# Side-chain swaps in a minibinder against dTTP/UTP pyrophosphatase

The site on dTTP/UTP pyrophosphatase posed a mixed chemical problem. A helix rich in leucine and alanine lay beside a strand offering polar backbone groups, with charged side chains close to both. A binder covering such a surface has to fit the nonpolar patches while compensating the polar groups for the water it displaces.

The target sequence was: MAELVLASGSDRRRELLLKLGLRFTVVRPEIDETLAPGMCADLAVQLVARAKAHAALALLNGRGAYVLAADTVVVGTTGPLGKPHTEARAKEMLRQLRGQRHVVLTGICALCPDTMKESTGLARSAVRMREFSDDELDQYVAGGEPLDKAGAYAVQGLGGSLVDAIGGRTDTVIGLDCQMAMQLLNEVGYPNPLPTAPDHPVALGKSATTRRPLASSNRTGSSR

The starting design, a 64-residue minibinder of three helices, was: GPKERAKRAIKAAKLFLPEIEEAKQLPISQREARVRELVMKYLGEDLTQATLERLIRAAVEYLQ

This is the structural model for those sequences.
Amino acid sequence: MAELVLASGSDRRRELLLKLGLRFTVVRPEIDETLAPGMCADLAVQLVARAKAHAALALLNGRGAYVLAADTVVVGTTGPLGKPHTEARAKEMLRQLRGQRHVVLTGICALCPDTMKESTGLARSAVRMREFSDDELDQYVAGGEPLDKAGAYAVQGLGGSLVDAIGGRTDTVIGLDCQMAMQLLNEVGYPNPLPTAPDHPVALGKSATTRRPLASSNRTGSSR
Amino acid sequence: GPKERAKRAIKAAKLFLPEIEEAKQLPISQREARVRELVMKYLGEDLTQATLERLIRAAVEYLQ
């Protein structure tokens, strides 16, 4: 069985891959993720994923493993939002996103160890945030979850209660589009059983405490 | 070695993205050729053909 490595320290990405029934190990590459702040986020997120994949190979010390890497950015009204790292930054980011629609971009890279062939792709989902109160915002930030999350929230965690609706795939918002990840692994020759991950239809609905699908943004996204 | 490959990937991204931004200074009719040149210059050796075309298309759309 071909060895697979997930080049990510994200527990959420690991859980998504486990649901696909894949066997893999995890490495956490260290790279400079600030490659081009404020520039074309669609390209940058794919190139950061690519850099993570190559850095993960360096950590494997010659082990022949396929590598899957990803990078996720939230694009707010002022441009890309990274991880806040502090409560003050987290609150600032969440105030920017409150009651607004934003885009989540996830770049993905797959890399074949034998041929060194690589594939990358971009997954995009739209998110509409509730008009959550200052009390809700303060409680969420005080819990600590947002500090290491792009855009200061995690849709699969407590931050899901801040989301009104999602257009496109929810796993893109979580941090890994599983359908695209399997496509990219196929492109570099990974011997892959059929994935069992659900394909989420695009739909609009309402819930103050849960996320809902939005119309797909890939027809009217930021690149248009 | 493998650490050199990781350093090259990071360096390529740091050089590629600003040069894509600079292509906005070109007439629209010349931008795709410049994008193709830059993708091949910085990224092209190991990418699948599908990935090359996706990156070129994304960059051209960004520059429109």
């Amino acid at each position: 069985m071909a060895e697979l490595v997930l080049a990510s320290g994200s527990d959420r990405r690991r859980e998504l891959l486990l649901k696909l029934g894949l066997r893999f190990t995890v490495v956490r590459p260290e790279i400079d993720e600030t490659l081009a702040p404020g520039m074309c986020a669609d390209l940058a997120v794919q190139l950061v994923a690519r850099a993570k994949a190559h850095a993960a190979l360096a950590l494997l010390n010659g082990r022949g493993a396929y590598v899957l890497a990803a990078d996720t950015v939230v694009v707010g009204t002022t441009g890309p939002l990274g991880k806040p790292h502090t409560e003050a930054r987290a609150k600032e980011m969440l105030r920017q996103l409150r009651g607004q629609r934003h885009v989540v971009l996830t770049g993905i890279c797959a890399l074949c160890p034998d041929t060194m062939k690589e594939s990358t792709g971009l997954a995009r989902s739209a998110v509409r945030m509730r008009e959550f109160s200052d009390d809700e915002l303060d409680q969420y930030v005080a819990g600590g979850e947002p500090l290491d999350k792009a855009g200061a929230y995690a849709v699969q965690g407590l931050g899901g209660s801040l989301v009104d609706a999602i257009g496109g795939r929810t796993d893109t918002v979580i941090g890994l589009d599983c359908q695209m990840a399997m496509q990219l692994l196929n492109e570099v020759g990974y011997p892959n059983p059929l994935p069992t991950a659900p394909d989420h239809p695009v739909a609009l609905g309402k819930s103050a405490t849960t996320r809902r699908p939005l119309a797909s943004s890939n027809r009217t996204g930021s690149s248009r | 070695g493998p650490k050199e490959r990781a350093k090259r990937a990071i360096k390529a991204a740091k050089l590629f993205l600003p040069e894509i931004e600079e292509a906005k200074q070109l007439p629209i009719s010349q931008r795709e050729a410049r994008v193709r040149e830059l993708v091949m210059k910085y990224l092209g050796e190991d990418l699948t053909q599908a990935t090359l075309e996706r990156l070129i298309r994304a960059a051209v759309e960004y520059l429109q």

The structures and outcomes described here were computed rather than measured, and remain plausible but unverified predictions. Each variant was made from, and compared with, the best design available at that point, called the template.

## A50T+Y62L

The A50T+Y62L variant was expected to bind far less tightly than the template, here the starting design. Binder A50 had grazed target E187, whereas threonine found no stable partner. Binder Y62 had rested on target C40, and leucine lay against target D42 and L43 instead. Elsewhere, binder D46 lost its backbone hydrogen bond with target E118 and gained a salt bridge to target R50. The cost could not be assigned to either swap alone, and neither was kept.

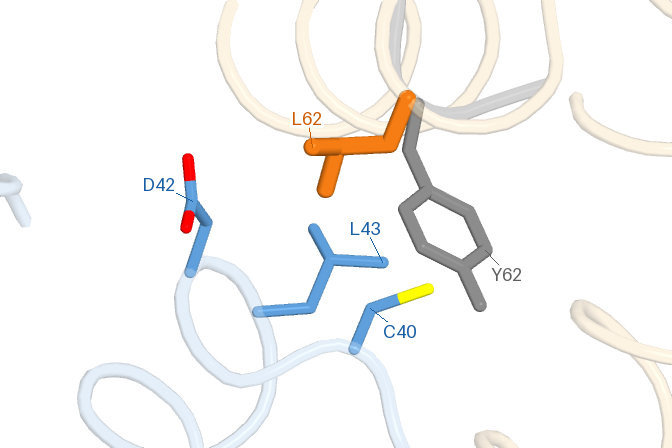
Binder swap Y62L beside target C40, D42 and L43, with the old side chain in gray, the new one in orange and target residues in blue. The close-ups each come from a single predicted structure, whose polar contacts are dashed; the text follows the consensus of the predictions, so the two can differ.

## K3S+L55R

Binding after K3S+L55R was predicted to be far weaker. Binder position 3 only brushed target A58 before and after. In the third helix, binder L55 had made glancing contact with target L43, Q46 and T120. Arginine formed a salt bridge with target E118 and a hydrogen bond to target T120, but also approached target R50. Repulsion and the cost of partly burying a charge may have outweighed the new bonds.

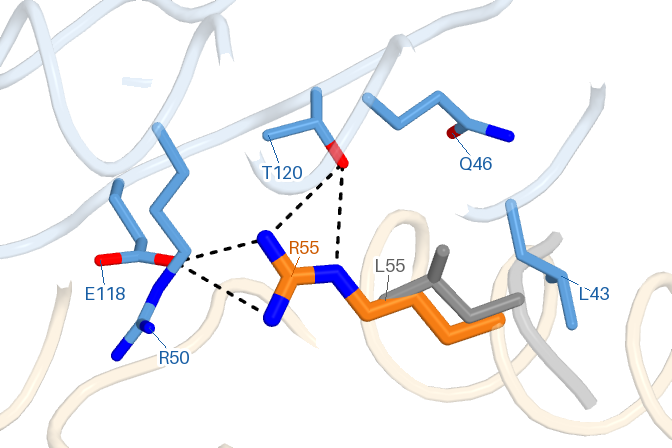
Binder swap L55R among target L43, Q46, R50, E118 and T120.

## A9Q+E61Y

Relative to the template, A9Q+E61Y gave a poorer predicted binder. Binder A9, in the first helix, had sat against target A51 and H54. Glutamine left A51, reached target R50 and hydrogen-bonded to H54. Binder position 61 went from no lasting contact to skimming target D42 and R124. The close fit of a methyl group was plausibly worth more than the added hydrogen bond, although the swaps were not separated.

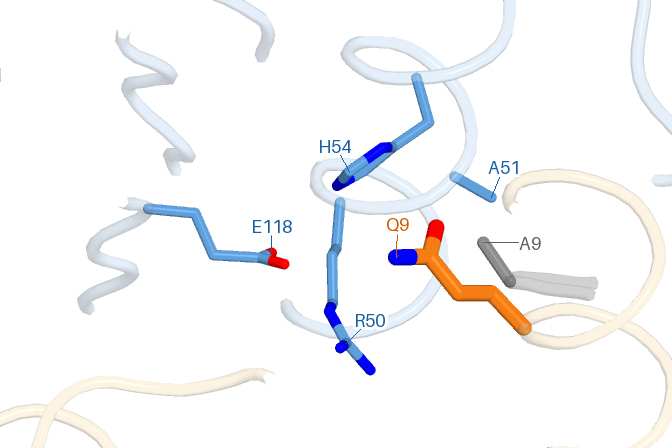
Binder swap A9Q with target R50, A51, H54 and E118.

## A6I+E61P

The A6I+E61P variant was expected to bind far less tightly than the template. Binder A6 had nestled against target H54 and A55, while binder E61 had no regular partner. The variant could not be placed reliably on the target, so its contacts were unknown. A branched isoleucine might have crowded the target helix, or proline, which lacks a backbone amide hydrogen, might have disturbed the binder's third helix.

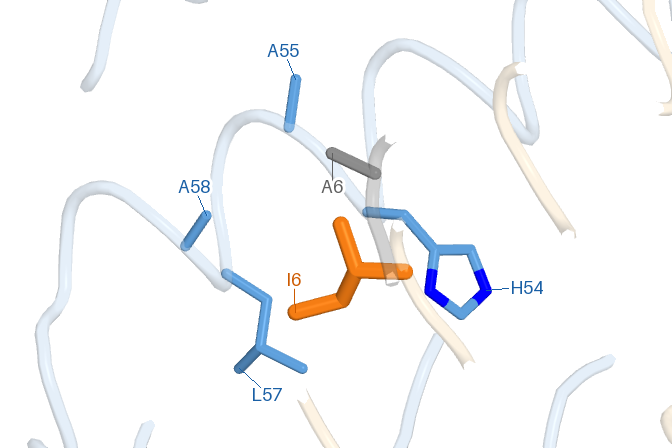
Binder swap A6I with target H54, A55, L57 and A58.

## P2I+A13F

Predicted binding after P2I+A13F was about the same. Binder I2 added target L57 and M116 to proline's contact with target A58. Binder F13 kept alanine's contacts with target L35 and L47 and extended to target I31, E33, V48 and A51. However, binder D46 and T48 lost their backbone hydrogen bonds with target E118. Broader packing may therefore have been offset by looser attachment to the strand, and the template stayed unchanged.

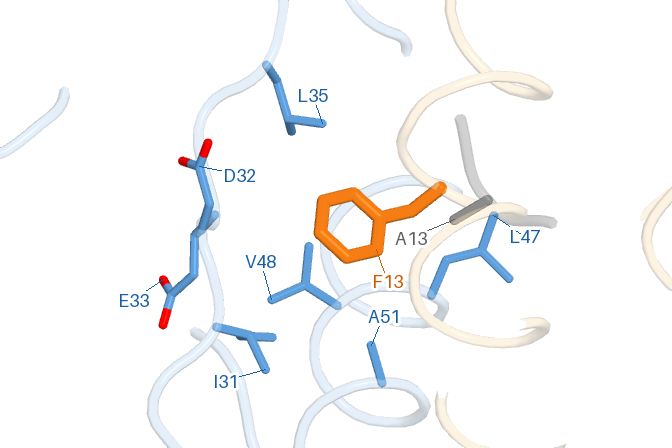
Binder swap A13F among target I31, E33, L35, L47, V48 and A51.

## A6R+T51I

Relative to the template, A6R+T51I was predicted to make the design a far poorer binder. Binder A6 had touched target H54 and A55, and binder T51 had lain on target S119 and T120, hydrogen-bonding to the latter's backbone. Neither replacement held a steady contact, and the binder shifted, breaking the salt bridge from its K14 to target D32. Arginine's bulk or the loss of threonine's hydroxyl could each have contributed.

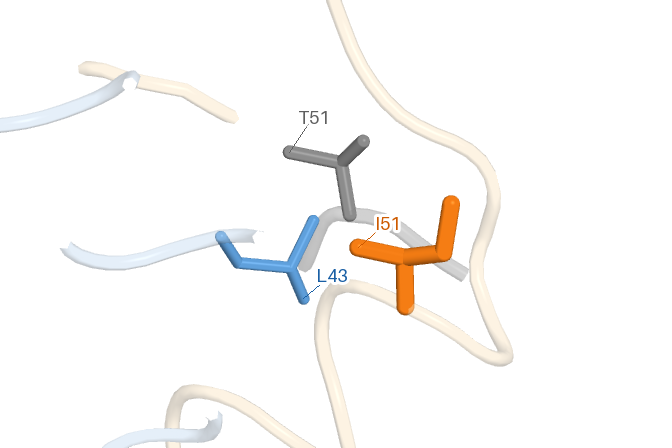
Binder swap T51I near target L43, with the old binder laid onto the new pose.

## P18Q+L43F

The P18Q+L43F variant was expected to bind more tightly than the template. Binder P18 had leaned on target M39, which glutamine only grazed, although neighbouring binder L17 now met that methionine. In the second helix, binder F43 kept leucine's contact with target L47 and also reached target R50, which gained a salt bridge to binder D46. An aromatic face can suit both leucine and arginine, offering one explanation, but either swap could have helped. Both were carried forward.

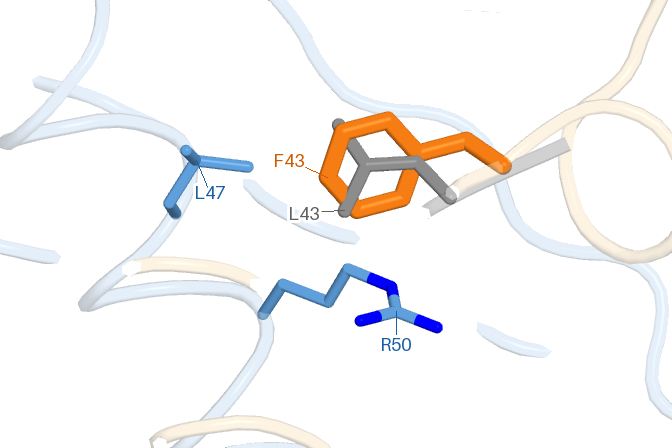
Binder swap L43F against target L47 and R50.

## R5Y+D46N

Binding after R5Y+D46N was computed to be about the same. Binder Y5 retained arginine's contact with target H54 but not with target L57. Binder N46 gave up aspartate's salt bridge to target R50, preserved the backbone bond with target E118 and added a hydrogen bond to the backbone of target M116. It also removed a negative charge near E118, so gains and losses may have cancelled. Neither swap was retained.

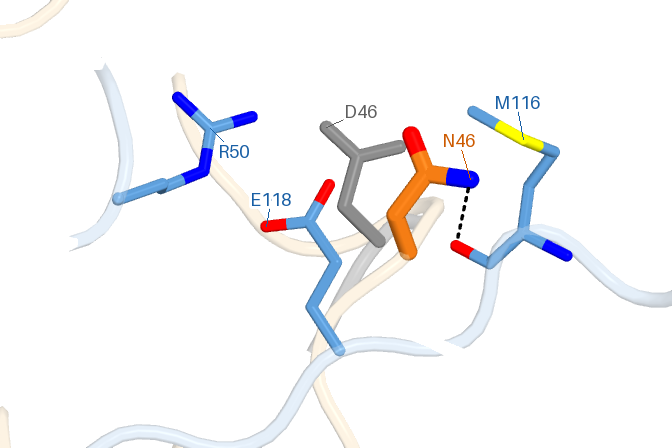
Binder swap D46N with target R50, M116 and E118.

## F43Y

Relative to the template, F43Y gave a better predicted binder. Tyrosine lay against target L47 and R50, just as phenylalanine had. Because this swap came alone, the gain belonged to the added hydroxyl, but the contacts did not explain it. A more polar ring may simply have suited the surroundings of a charged arginine. Y43 became part of the template.

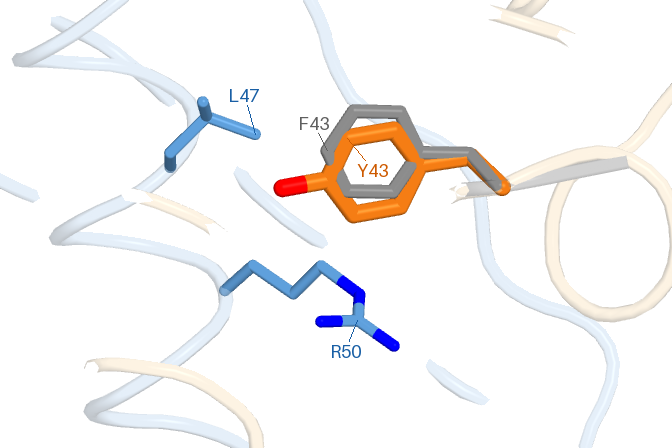
Binder swap F43Y against target L47 and R50.

## I20T+Y62H

The I20T+Y62H variant was expected to bind far less tightly than the template. Binder I20 had lightly touched target L43, and threonine lost even this, while binder H62 stayed on target C40 as tyrosine had. Such modest contact changes did not account for so large a loss. Both replacements were smaller and more polar, and might have weakened nonpolar packing at the interface or within the binder.

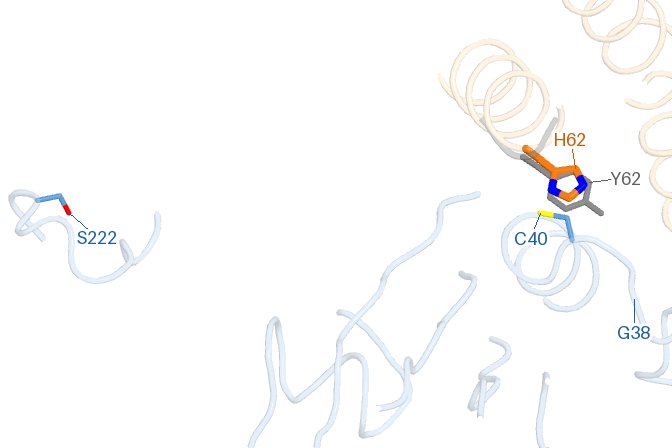
Binder swap Y62H near target G38, C40 and S222.

## A9I+E45P

Modelled binding after A9I+E45P was far weaker. Binder I9 kept alanine's contacts with target A51 and H54 and added target R50. Proline abolished the hydrogen bond from the backbone of binder E45 to target K117. Binder D46 also lost its backbone bond with target E118, and binder T48 and T51 their hydrogen bonds to target E187. Proline may have distorted the end of the second helix, or the larger residue at position 9 may have displaced the binder.

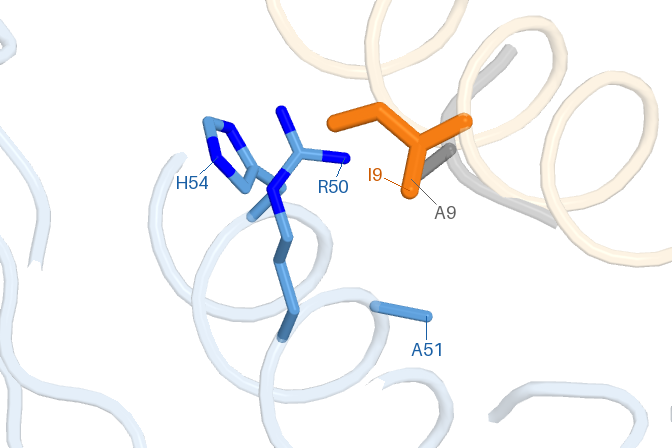
Binder swap A9I with target R50, A51 and H54.

## L17F

Relative to the template, L17F produced a far poorer predicted binder. Binder L17 had fitted into a nonpolar patch formed by target M39, L43, A44 and L47. With phenylalanine, no trustworthy arrangement of the complex emerged. Hydrophobicity alone thus appeared insufficient here, probably because a rigid, wider ring could not occupy the space that leucine filled.

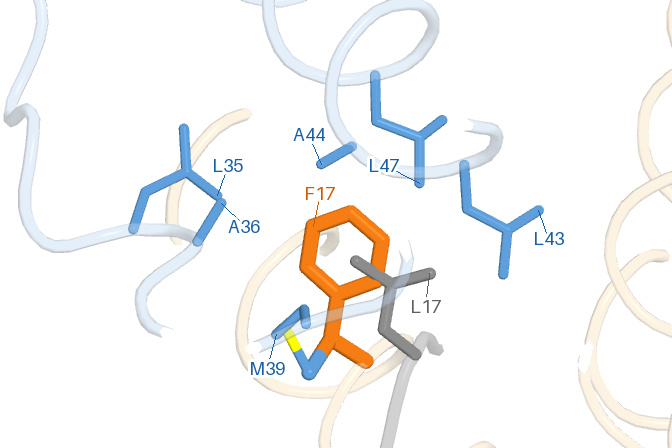
Binder swap L17F among target L35, A36, M39, L43, A44 and L47.

## D46R+A58Q

The D46R+A58Q variant was expected to bind more tightly than the template. Binder R46 kept the backbone bond with target E118 and lay along that residue, relieving the repulsion that aspartate had faced there. It also exchanged a salt bridge to target R50 for a close approach of like charges. Binder A58 had scarcely reached target L43, whereas glutamine hydrogen-bonded to target Q46. Either the new bond or the altered packing could have supplied the gain, and both swaps entered the template.

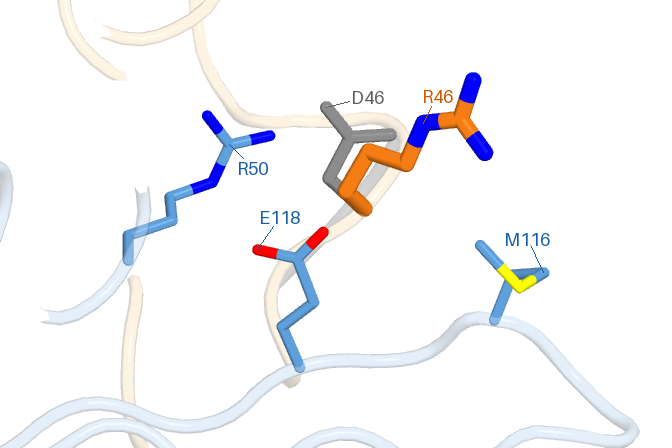
Binder swap D46R with target R50, M116 and E118.

## A6L+T51N

Binding after A6L+T51N was predicted to be weaker. Binder A6 touched target I31 in this template, and leucine added target A51. Binder N51 stayed on target S119 and T120 and gained a side-chain hydrogen bond to the latter, but lost threonine's bonds to target E187. Binder T48 and A50 also ceased to rest on that glutamate. Its release was a likely cause, although a cost from leucine could not be excluded.

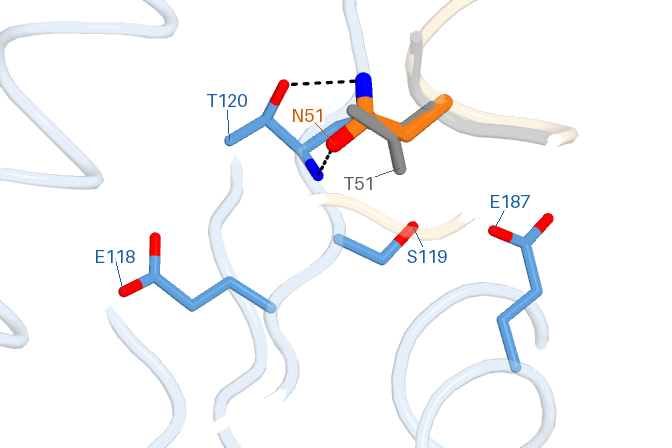
Binder swap T51N with target E118, S119, T120 and E187.

## L47F

Relative to the template, L47F was predicted to leave the design a roughly equivalent binder. Binder L47, in the loop before the third helix, had touched target E118, and phenylalanine also reached target R50 and T120. Meanwhile, target E187 lost its contact with binder A50 and its hydrogen bond to the backbone of binder T51. The ring seemed to fit at the price of a small adjustment nearby, and it was not kept.

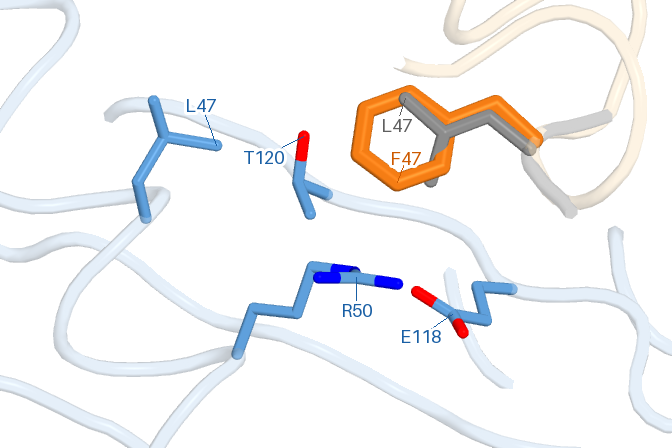
Binder swap L47F with target L47, R50, E118 and T120.

## P2S+I10L

The P2S+I10L variant was expected to bind about as well as the template. Binder S2 kept proline's contact with target L59 and traded target A58 for a hydrogen bond to the backbone of target A55. Binder L10 remained on target A51, exchanging isoleucine's contact with target L35 for target D32 and V48. These positions apparently accepted alternative contacts of similar worth, and the template was unchanged.

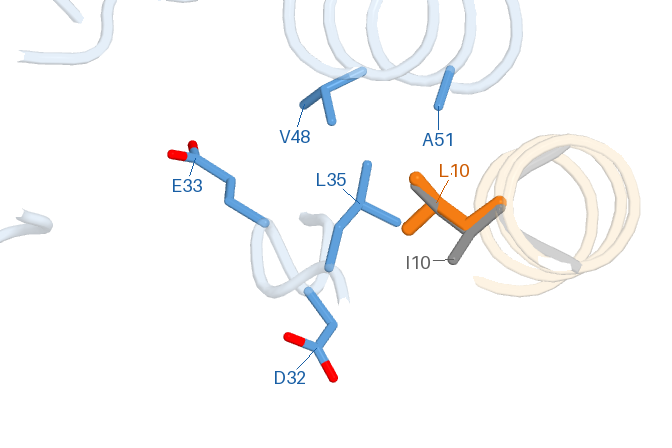
Binder swap I10L among target D32, E33, L35, V48 and A51.

## P2Y+A13P

Computed binding after P2Y+A13P was weaker. Binder Y2 stayed on target A58 but left target L59 for target L57, N61 and G62. Binder P13 touched target L35 and L47, as alanine had. The whole binder moved, however, separating its I10 from target A51 and its K14 from target L35. Proline may have bent the first helix, or the large tyrosine may have repositioned its tip.

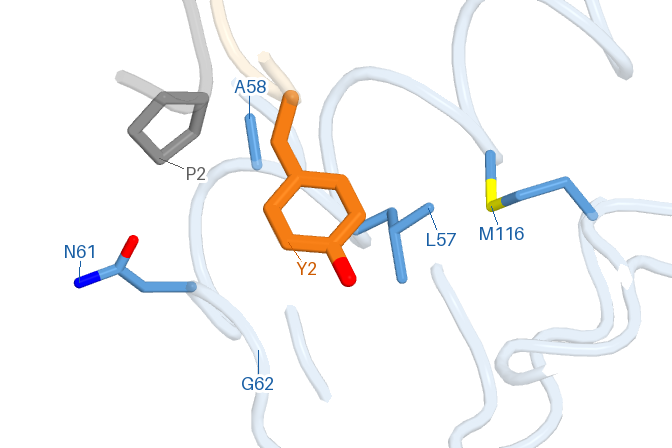
Binder swap P2Y near target L57, A58, N61, G62 and M116, with the old binder laid onto the new pose.

## T51H

Relative to the template, T51H gave a far poorer predicted binder. Like asparagine, histidine maintained contact with target S119 and T120 and hydrogen-bonded to the latter, but lost threonine's bonds to target E187. The bond between binder E45 and target K117 also disappeared, as did the packing of binder R46 against target E118. This single swap suggested that threonine's compact hydroxyl-bearing side chain suited the space between strand and glutamate better than a larger polar group.

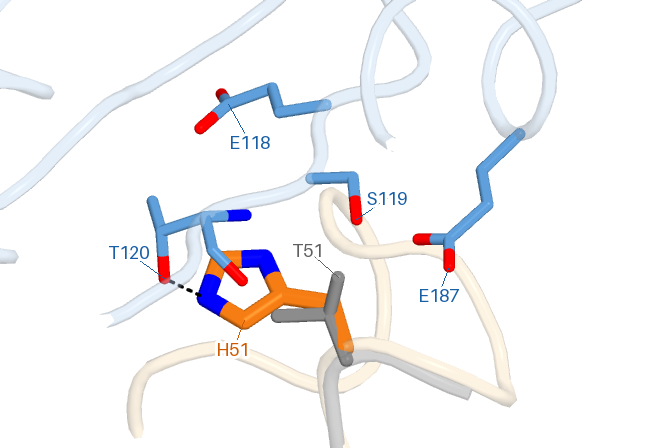
Binder swap T51H with target E118, S119, T120 and E187.

## The resulting design and the target's preferences

The best design was the D46R+A58Q variant, which differed from the start by P18Q+L43Y+D46R+A58Q and was predicted to bind far more tightly.

Its sequence was: GPKERAKRAIKAAKLFLQEIEEAKQLPISQREARVRELVMKYYGERLTQATLERLIRQAVEYLQ

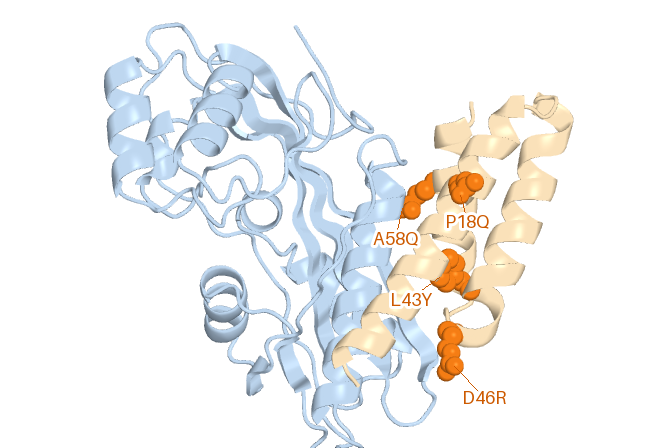
The whole final complex, with the target in pale blue, the binder in pale orange and side chains differing from the start as orange spheres.

Against the target helix and adjoining loop, the predictions favored a compact nonpolar face built from binder A6, A9, I10, A13, F16 and L17. Leucine was strongly preferred to phenylalanine at position 17, and every variant enlarging position 6 or 9 fared worse, though always with another swap present. An aromatic ring, preferably tyrosine, suited binder position 43 over target L47 and R50. Phenylalanine was tolerated at binder positions 13 and 47, where additional contacts brought no clear gain.

Along the strand, the favored design held target E118 through the backbones of binder residues 46 and 48, and engaged target T120 and E187 through binder T51 and R54. Threonine was preferred to every replacement tried at position 51. Binder R46 and Q58 were supported only as a pair, Q18 only alongside an aromatic at position 43, and Y62 on target C40 only by losses in paired swaps. Overall, the predictions argued against crowding the closely fitted positions, introducing proline into the helices, placing arginine at binder position 55 beside target R50, or giving up the hydrogen bonds to target E187.